The target is a carboxypeptidase regulatory-like domain-containing protein from a Flavobacteriales bacterium.

Target sequence: MLRVLLFPFLFATAFLQAQTAKLDLLNSVQVQGFVSDSLTGKPVYDCLVEYYTIEGQRKAVSSVNEDGRYSMFIPVGKPFELRITKENGYCEMRRNVEAVPFGVKEFRKDLYLQPHALHP

Starting nanobody, numbered sequentially along the chain: QVQLQESGGGSVQAGGSLRLSCVASGSISSFDLMDWYRQAPGKQRELVAGIAINGYIMYGDFVKGRFTISRDNAKNTVYLQMDSLKPEDTAVYYCAAVRGTPDRPAKRYWGHGTQVTVSS

Here is the predicted structure of the unmutated complex.
């Protein structure tokens, strides 16, 4: 009785804390997609995709690879905002996204950056 | 100001291995994302690997399992283990760190770069 209560509980608690400390996997989903130029459809790379809570806190950031692909793990069950920034040539983009349902392991959200209106 | 110092570059024959290191001036656990990029002459800079604050890892598609990103928070160091090197991996490799405040877009900071040369 005492052995079962001490050992399983202690090991389970320490294991769970270690898992949560490295990756927030318990209630997370992989959100991925492609970032493209809204006019040309070509990949936009060398930019950042940022995850914001509805309270305005940034909790995740992804770079974008040569094909325009980004990927991040974010919490399920809450609505959020994706923001995309690139130095030179594109407007900051913001997209509100509804909560990803519990049980969904992957979620695709393609994103489109609008080039700066050519001023002149 | 974030300061990043790469090391571990050099010349190696095809099929060989190198380990790059990037030491940051601040705690790497305070960055949203740490990346490795590369740029060969006349080519666009491309993402090699990134490791997010929550431990999520993303690779450029060209890596195909040959490279491994890791970090050591106690040493404020991010590593890129490069195995099965090919001549097309010849490039300057840059460490990058992403950090910002909740009320501003995140910003990418760059290291000085380290040359990797892979000969046939």
């Amino acid at each position: 009785m005492l052995r079962v209560l001490l050992f399983p509980f202690l090991f389970a608690t320490a294991f769970l804390q270690a898992q949560t400390a490295k990756l927030d996997l318990l209630n997370s989903v992989q959100v991925q997609g492609f970032v493209s130029d809204s006019l040309t459809g070509k990949p936009v790379y060398d930019c950042l995709v940022e995850y914001y809570t509805i309270e305005g806190q940034r909790k995740a950031v992804s770079s974008v690879n040569e094909d325009g692909r980004y990927s991040m793990f974010i919490p399920v069950g809450k609505p959020f905002e994706l923001r995309i920034t690139k130095e030179n040539g594109y407007c900051e983009m913001r997209r509100n996204v509804e909560a990803v349902p519990f049980g969904v392991k992957e979620f695709r959200k393609d994103l489109y950056l609008q080039p700066h209106a050519l001023h002149p | 100001q974030v300061q990043l110092q790469e090391s571990g570059g050099g010349s190696v024959q095809a099929g060989g291995s190198l380990r790059l290191s990037c030491v940051a001036s601040g705690s790497i656990s305070s960055f949203d994302l740490m990346d490795w990029y590369r740029q060969a002459p006349g080519k666009q800079r491309e993402l090699v690997a990134g490791i997010a604050i929550n431990g999520y890892i993303m690779y450029g598609d060209f890596v195909k399992g040959r490279f491994t990103i890791s970090r050591d928070n106690a040493k404020n160091t991010v590593y890129l283990q490069m195995d099965s090197l090919k001549p097309e991996d010849t490039a300057v490799y840059y460490c990058a760190a992403v950090r910002g405040t909740p009320d501003r877009p995140a910003k990418r900071y760059w290291g000085h770069g380290t040359q990797v040369t892979v000969s046939s």

Every structure and binding outcome here comes from computation rather than experiment.

Q: Imagine the starting binder with P102R and R104T, both in CDR3. How would its predicted affinity compare?

A: It is higher, and this becomes the parent sequence. R102 only brushes the target's E55 and G56, where its charge may help. T104 keeps the hydrogen bond to the target's R58, which uses the backbone and needs no arginine. Neither change can be credited alone.

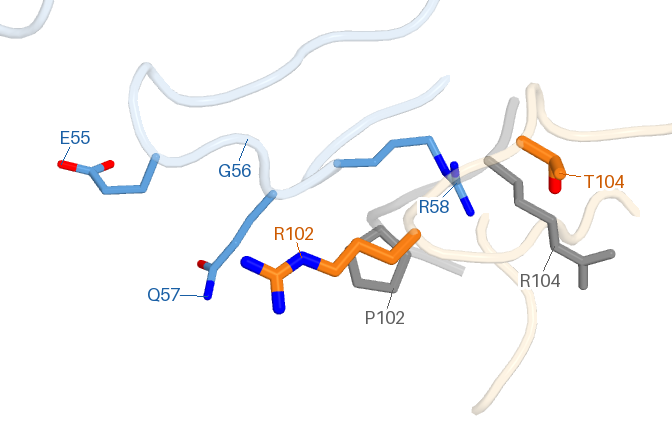
P102R and R104T near the target's E55 and R58, with old side chains gray, new ones orange and target residues blue. Here and below, any dashes link polar atoms that lie close in one sampled model; the description keeps to bonds found in a majority of the models.

Q: Are Y56T, G100F, P105A and R108N together expected to increase affinity?

A: No, a large decrease is expected, with no reliable binding pose. In the parent, CDR2's Y56 lies against the target's S71 to F73, G100 bonds to its R58, P105 rests on its T85 and R108 forms a salt bridge with its D46. So much changes that no single culprit emerges.

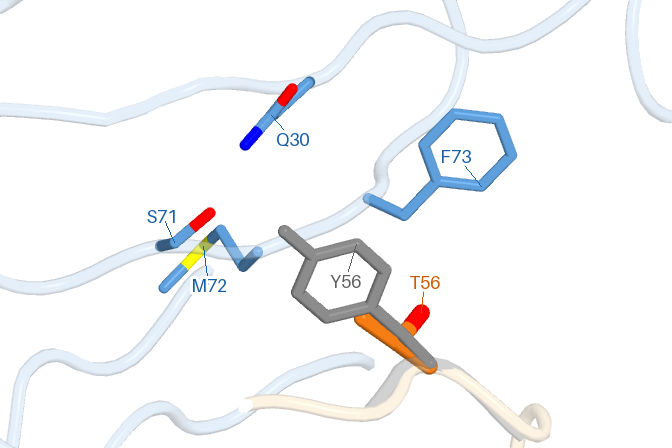
Y56T, laid onto the parent's pose, near the target's Q30, S71 and F73.

Q: Can you tell me whether Y56H, Y59F, T101I and R102P improve or worsen predicted binding?

A: They improve it, and all are carried forward. The smaller H56 ring gives up the target's Q30 and M72 but stays against F73 and hydrogen-bonds to both the side chain and backbone of S71. I101 and P102 make no lasting contact. The pose shifts, and the backbones of F59 and framework D61 now bond to the target's N65 and E66, respectively. This new seating may explain the gain.

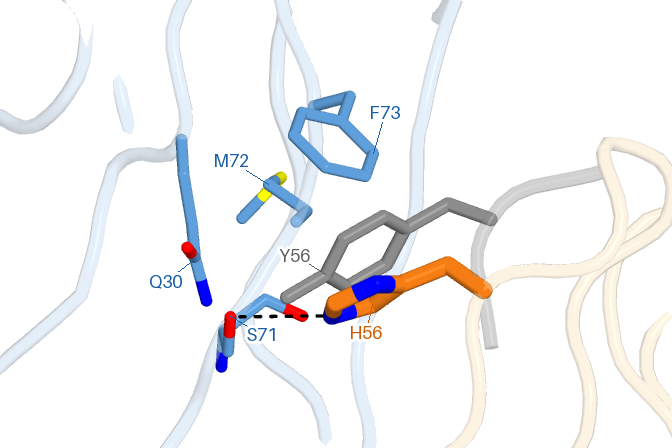
Y56H beside the target's S71, M72 and F73.

Q: How would predicted affinity compare with H56S and F59Y in CDR2?

A: It is much lower. S56 touches the target's M72 but loses S71 and F73, probably because serine is too short to replace the ring. Y59 loses the backbone bond to the target's N65.

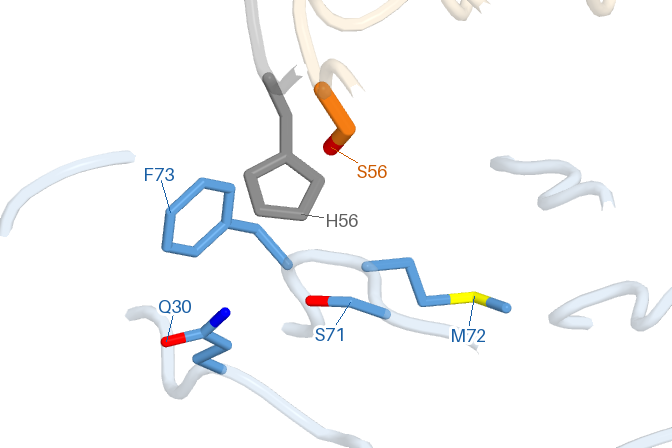
H56S beside the target's S71, M72 and F73.

Q: Is S30G, in CDR1, expected to increase affinity?

A: No, a decrease is expected. Neither residue holds on to the target, so the contacts do not explain it. Glycine may make the loop too flexible.

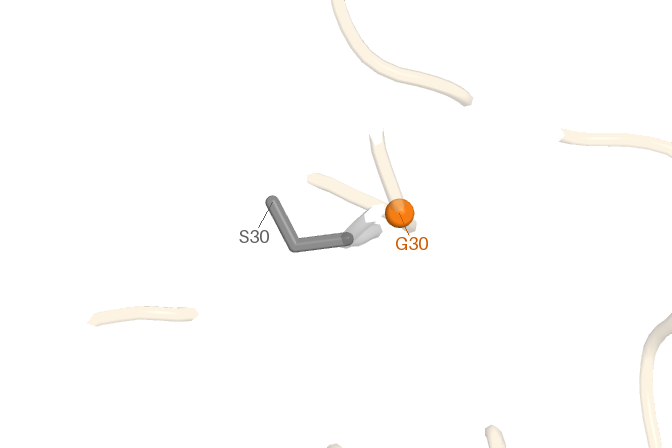
S30G, with no target residue close enough to draw.

Q: Do H56Y and T104R improve or worsen predicted binding?

A: They worsen it sharply, although both restore starting residues. Y56 regains the target's Q30 and M72 but loses the S71 backbone bond, while R104 only grazes the target's Y52, which T104 rested against. The binder's backbone bonds to the target's N65 and E66 also vanish, suggesting that these larger residues disturb the new seating.

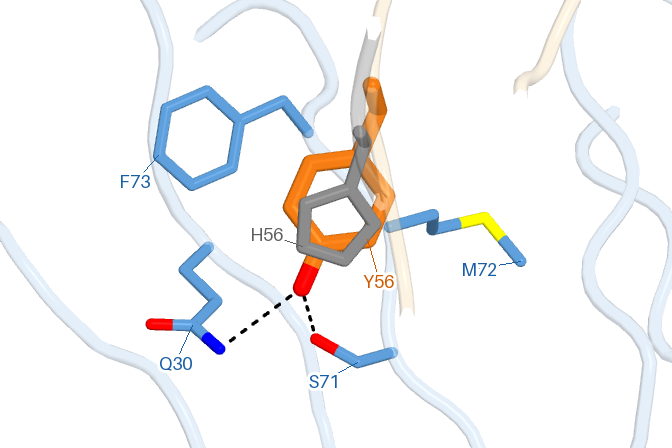
H56Y beside the target's Q30, S71 and F73.

Q: Picture the parent sequence with L33V, G100P, I101M and R108Y. How would its predicted affinity compare?

A: It is far lower, and no convincing complex forms. In the parent, CDR1's L33 sits against the target's V61 and S62, and R108 pairs with its D46 and E87. Tyrosine cannot make those salt bridges, and proline may distort CDR3, but the effects cannot be separated.

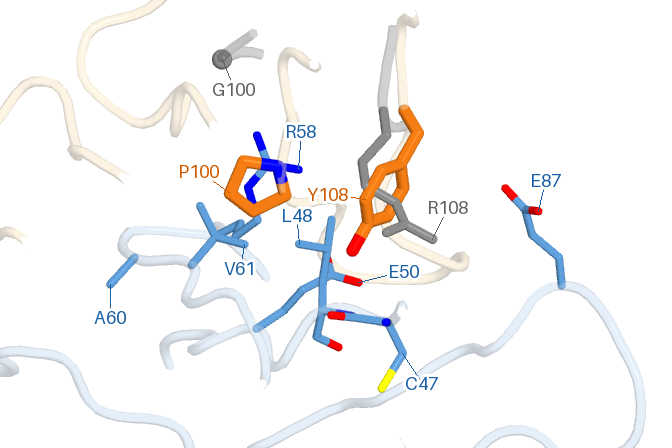
R108Y and G100P, laid onto the parent's pose, near the target's L48, R58 and E87.

Q: Are L33F and F59G expected to increase affinity?

A: No, a steep decrease is expected, and the pose becomes uncertain. Phenylalanine may crowd the target's V61 and S62, while glycine may loosen the backbone that bonds to its N65.

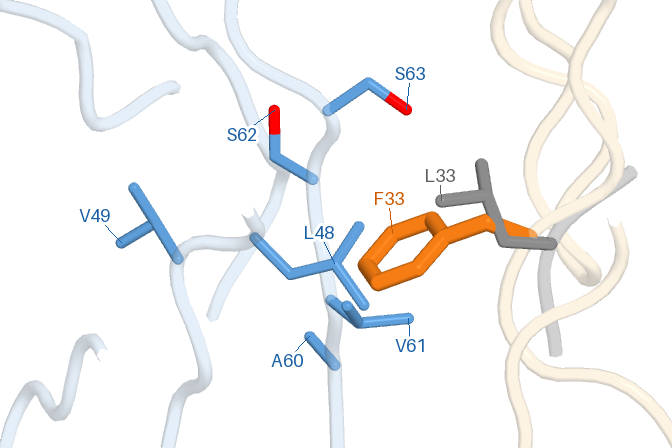
L33F, laid onto the parent's pose, near the target's V61, S62 and S63.

Q: Can you tell me whether I101L, in CDR3, improves or worsens predicted binding?

A: It worsens it. L101 reaches the target's Q57, where isoleucine had no steady partner, but the binder's D61 loses its salt bridge with the target's R69. That distant loss may outweigh the local gain.

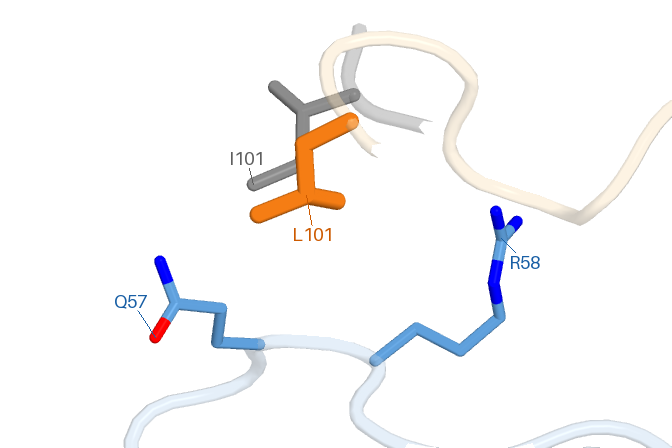
I101L near the target's Q57 and R58.

Q: How would predicted affinity compare with L33H, D35E, N54R and H56F?

A: It is much lower, with no dependable pose. N54 was only at the fringe of the target's F73, but L33 and D35 both met the target's V61 to S63 strand. Reshaping that contact while removing H56's hydrogen-bonding groups is plausibly too much.

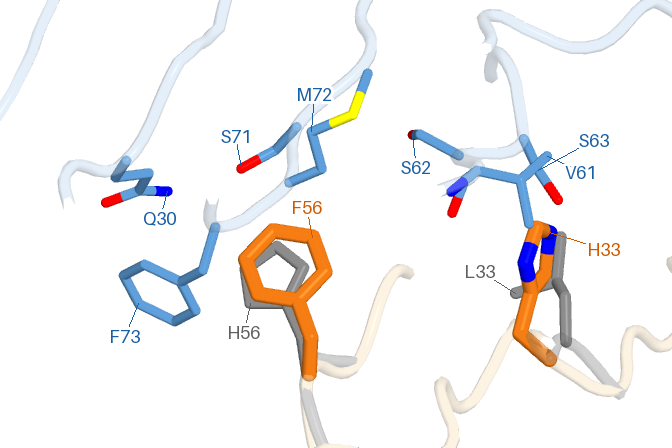
H56F and L33H, laid onto the parent's pose, near the target's V61, S71 and F73.

Q: Are H56F and M58Y, in CDR2, expected to increase affinity?

A: No, a large decrease is expected. F56 still covers the target's S71 and F73, but its ring cannot hydrogen-bond to S71. Y58 turns to the target's S63, leaving the R69 to S71 stretch that methionine covered. The backbone bonds from F59 and D61 to the target's N65 and E66 go too.

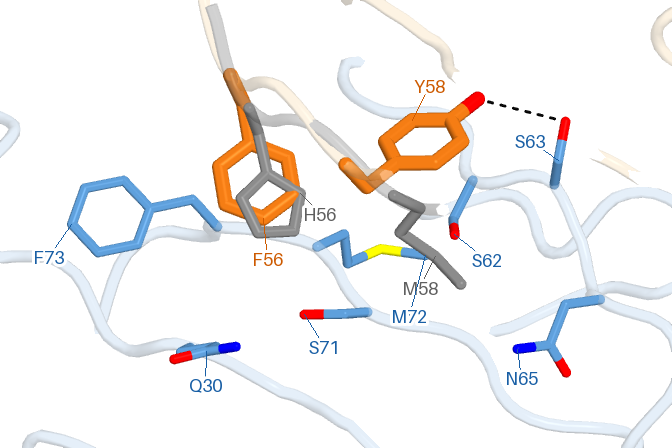
H56F and M58Y near the target's S63, S71 and F73.

Q: Do D35E and G100Y improve or worsen predicted binding?

A: They worsen it. The longer E35 keeps the hydrogen bond to the target's S63, and Y100 merely skims its R58 and K59. Meanwhile the binder's D103 loses a backbone bond to that R58, so the added bulk may displace CDR3.

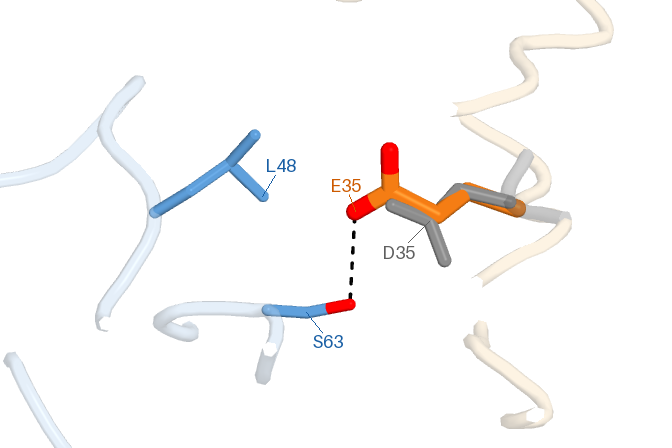
D35E near the target's L48 and S63.

Q: Imagine a binder differing from the parent sequence only by R108W. How would its predicted affinity compare?

A: It is far lower, and the binder finds no trustworthy pose. Arginine lies along the target's L48, bonds to the backbone of its D46, and pairs with the charges of D46 and E87. Tryptophan offers bulk without charge. Made alone, this change points to R108 as an anchor.

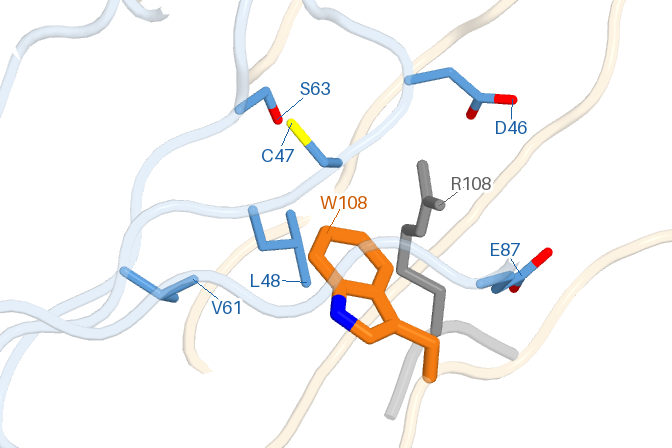
R108W, laid onto the parent's pose, near the target's D46, L48 and E87.

Q: Are M58D and P105N expected to increase affinity?

A: No, a large decrease is expected, and the placement is unreliable. Short, charged aspartate is probably a poor substitute for methionine against the target's R69 to S71. P105 only brushes the target around Y52 and T85, but its rigidity may shape CDR3.

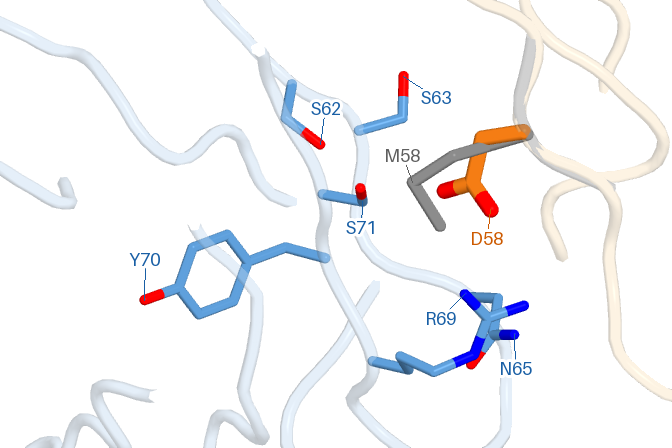
M58D, laid onto the parent's pose, near the target's R69, Y70 and S71.

Q: Can you tell me whether L33M and R108H improve or worsen predicted binding?

A: They worsen it greatly, leaving no clear pose. Methionine is a mild replacement against the target's V61. Histidine, short and mostly neutral, is the likelier problem, since it would struggle to pair with the target's D46 and E87.

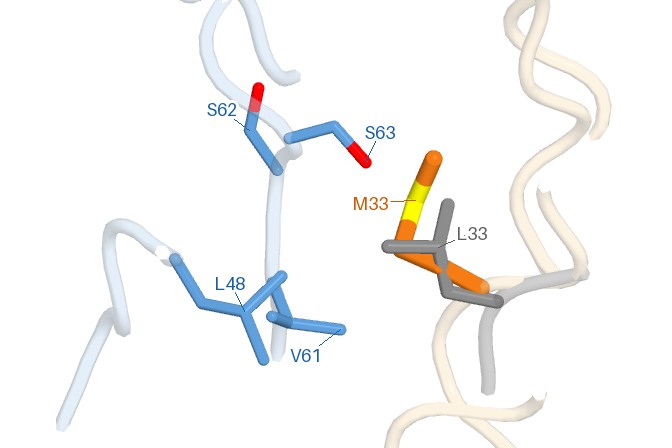
L33M, laid onto the parent's pose, near the target's V61 and S62.

Q: How would predicted affinity compare with F59N and T104I?

A: It is much lower. N59 loses the backbone bond to the target's N65, and I104 leaves its Y52. The pose shifts and the binder's D61 lets go of the target's N65 and E66. Phenylalanine may help position this stretch of binder backbone.

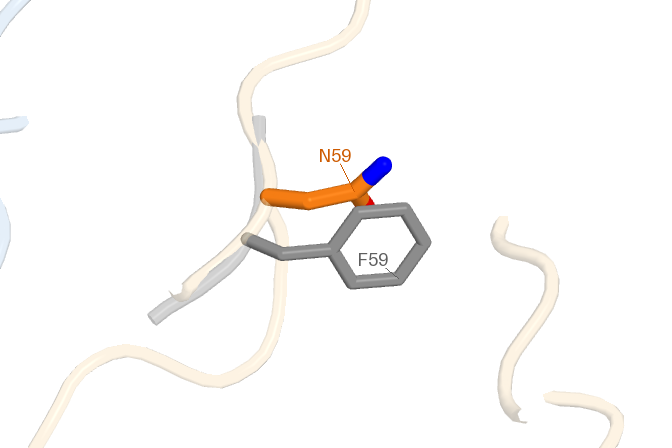
F59N, with no target residue close enough to draw.

Q: Is D35S, in CDR1, expected to increase affinity?

A: Yes, an increase is expected, and this becomes the parent sequence. Serine keeps the hydrogen bond to the target's S63, and a small neutral group is probably easier to bury than a charged one. The binder's D61 and P105 settle against the target's D67 and T85, though V98 leaves the target's L48 and L33 leaves its S62.

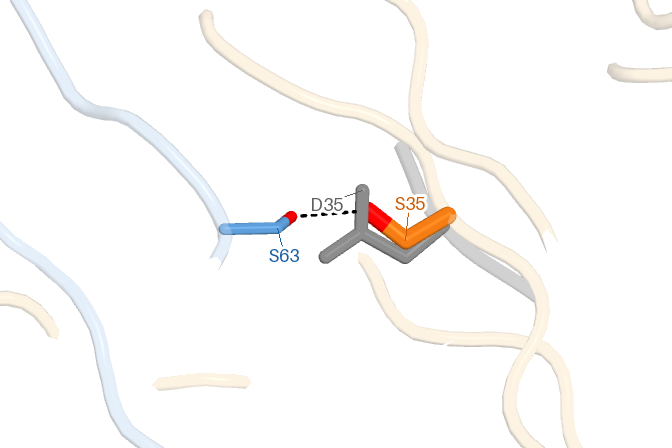
D35S beside the target's S63.

Q: Does P102S, in CDR3, improve or worsen predicted binding?

A: Neither; it looks neutral and is not kept. Proline only grazes the target's R58 and serine has no lasting partner, so little seems at stake here.

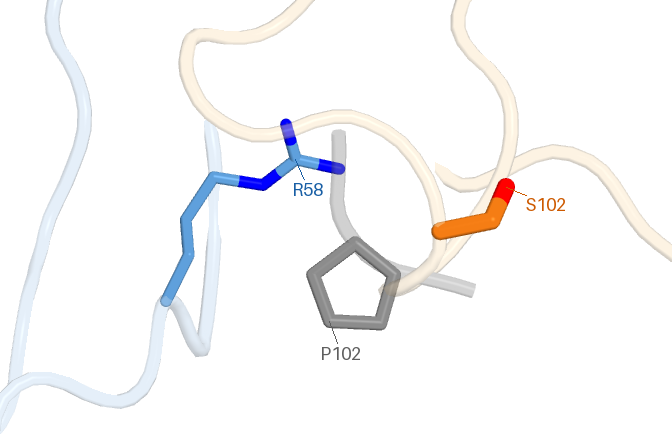
P102S near the target's R58.

The best design carries D35S, Y56H, Y59F, T101I and R104T. It is predicted to bind far better than the start, with a confidently modelled interface.

Final sequence: QVQLQESGGGSVQAGGSLRLSCVASGSISSFDLMSWYRQAPGKQRELVAGIAINGHIMFGDFVKGRFTISRDNAKNTVYLQMDSLKPEDTAVYYCAAVRGIPDTPAKRYWGHGTQVTVSS

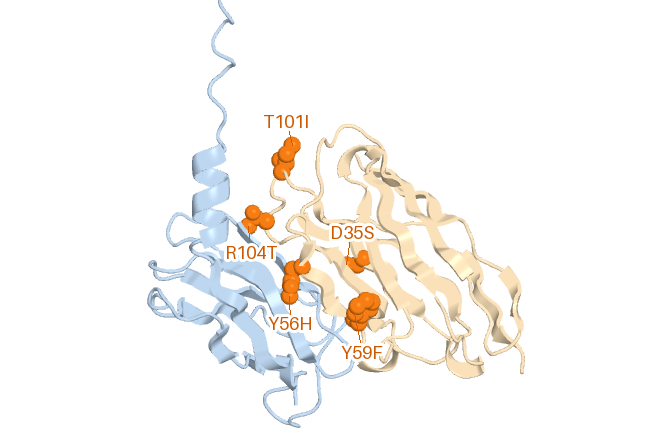
The final complex, with the target pale blue, the binder pale orange and side chains that differ from the start as orange spheres.

Against this target, the predictions favor arginine at binder position 108, reaching across the target's L48 to D46, and a small neutral hydrogen-bonding residue at 35, facing its S63. They favor histidine at 56 for the target's S71 and F73, methionine at 58 along its R69 to S71, leucine at 33 against its V61, and threonine at 104 against its Y52. F59 and D61 supply backbone bonds to the target's N65 and E66, and D61 also pairs with its R69. The support for 33, 56, 58, 59 and 104 comes only from combined changes.

The predictions argue against replacing R108, putting glycine at 30 or leucine at 101, and disturbing the backbone bonds to the target's N65 and E66. Position 102 appears tolerant, and a new contact is not necessarily a gain when an established one is lost elsewhere.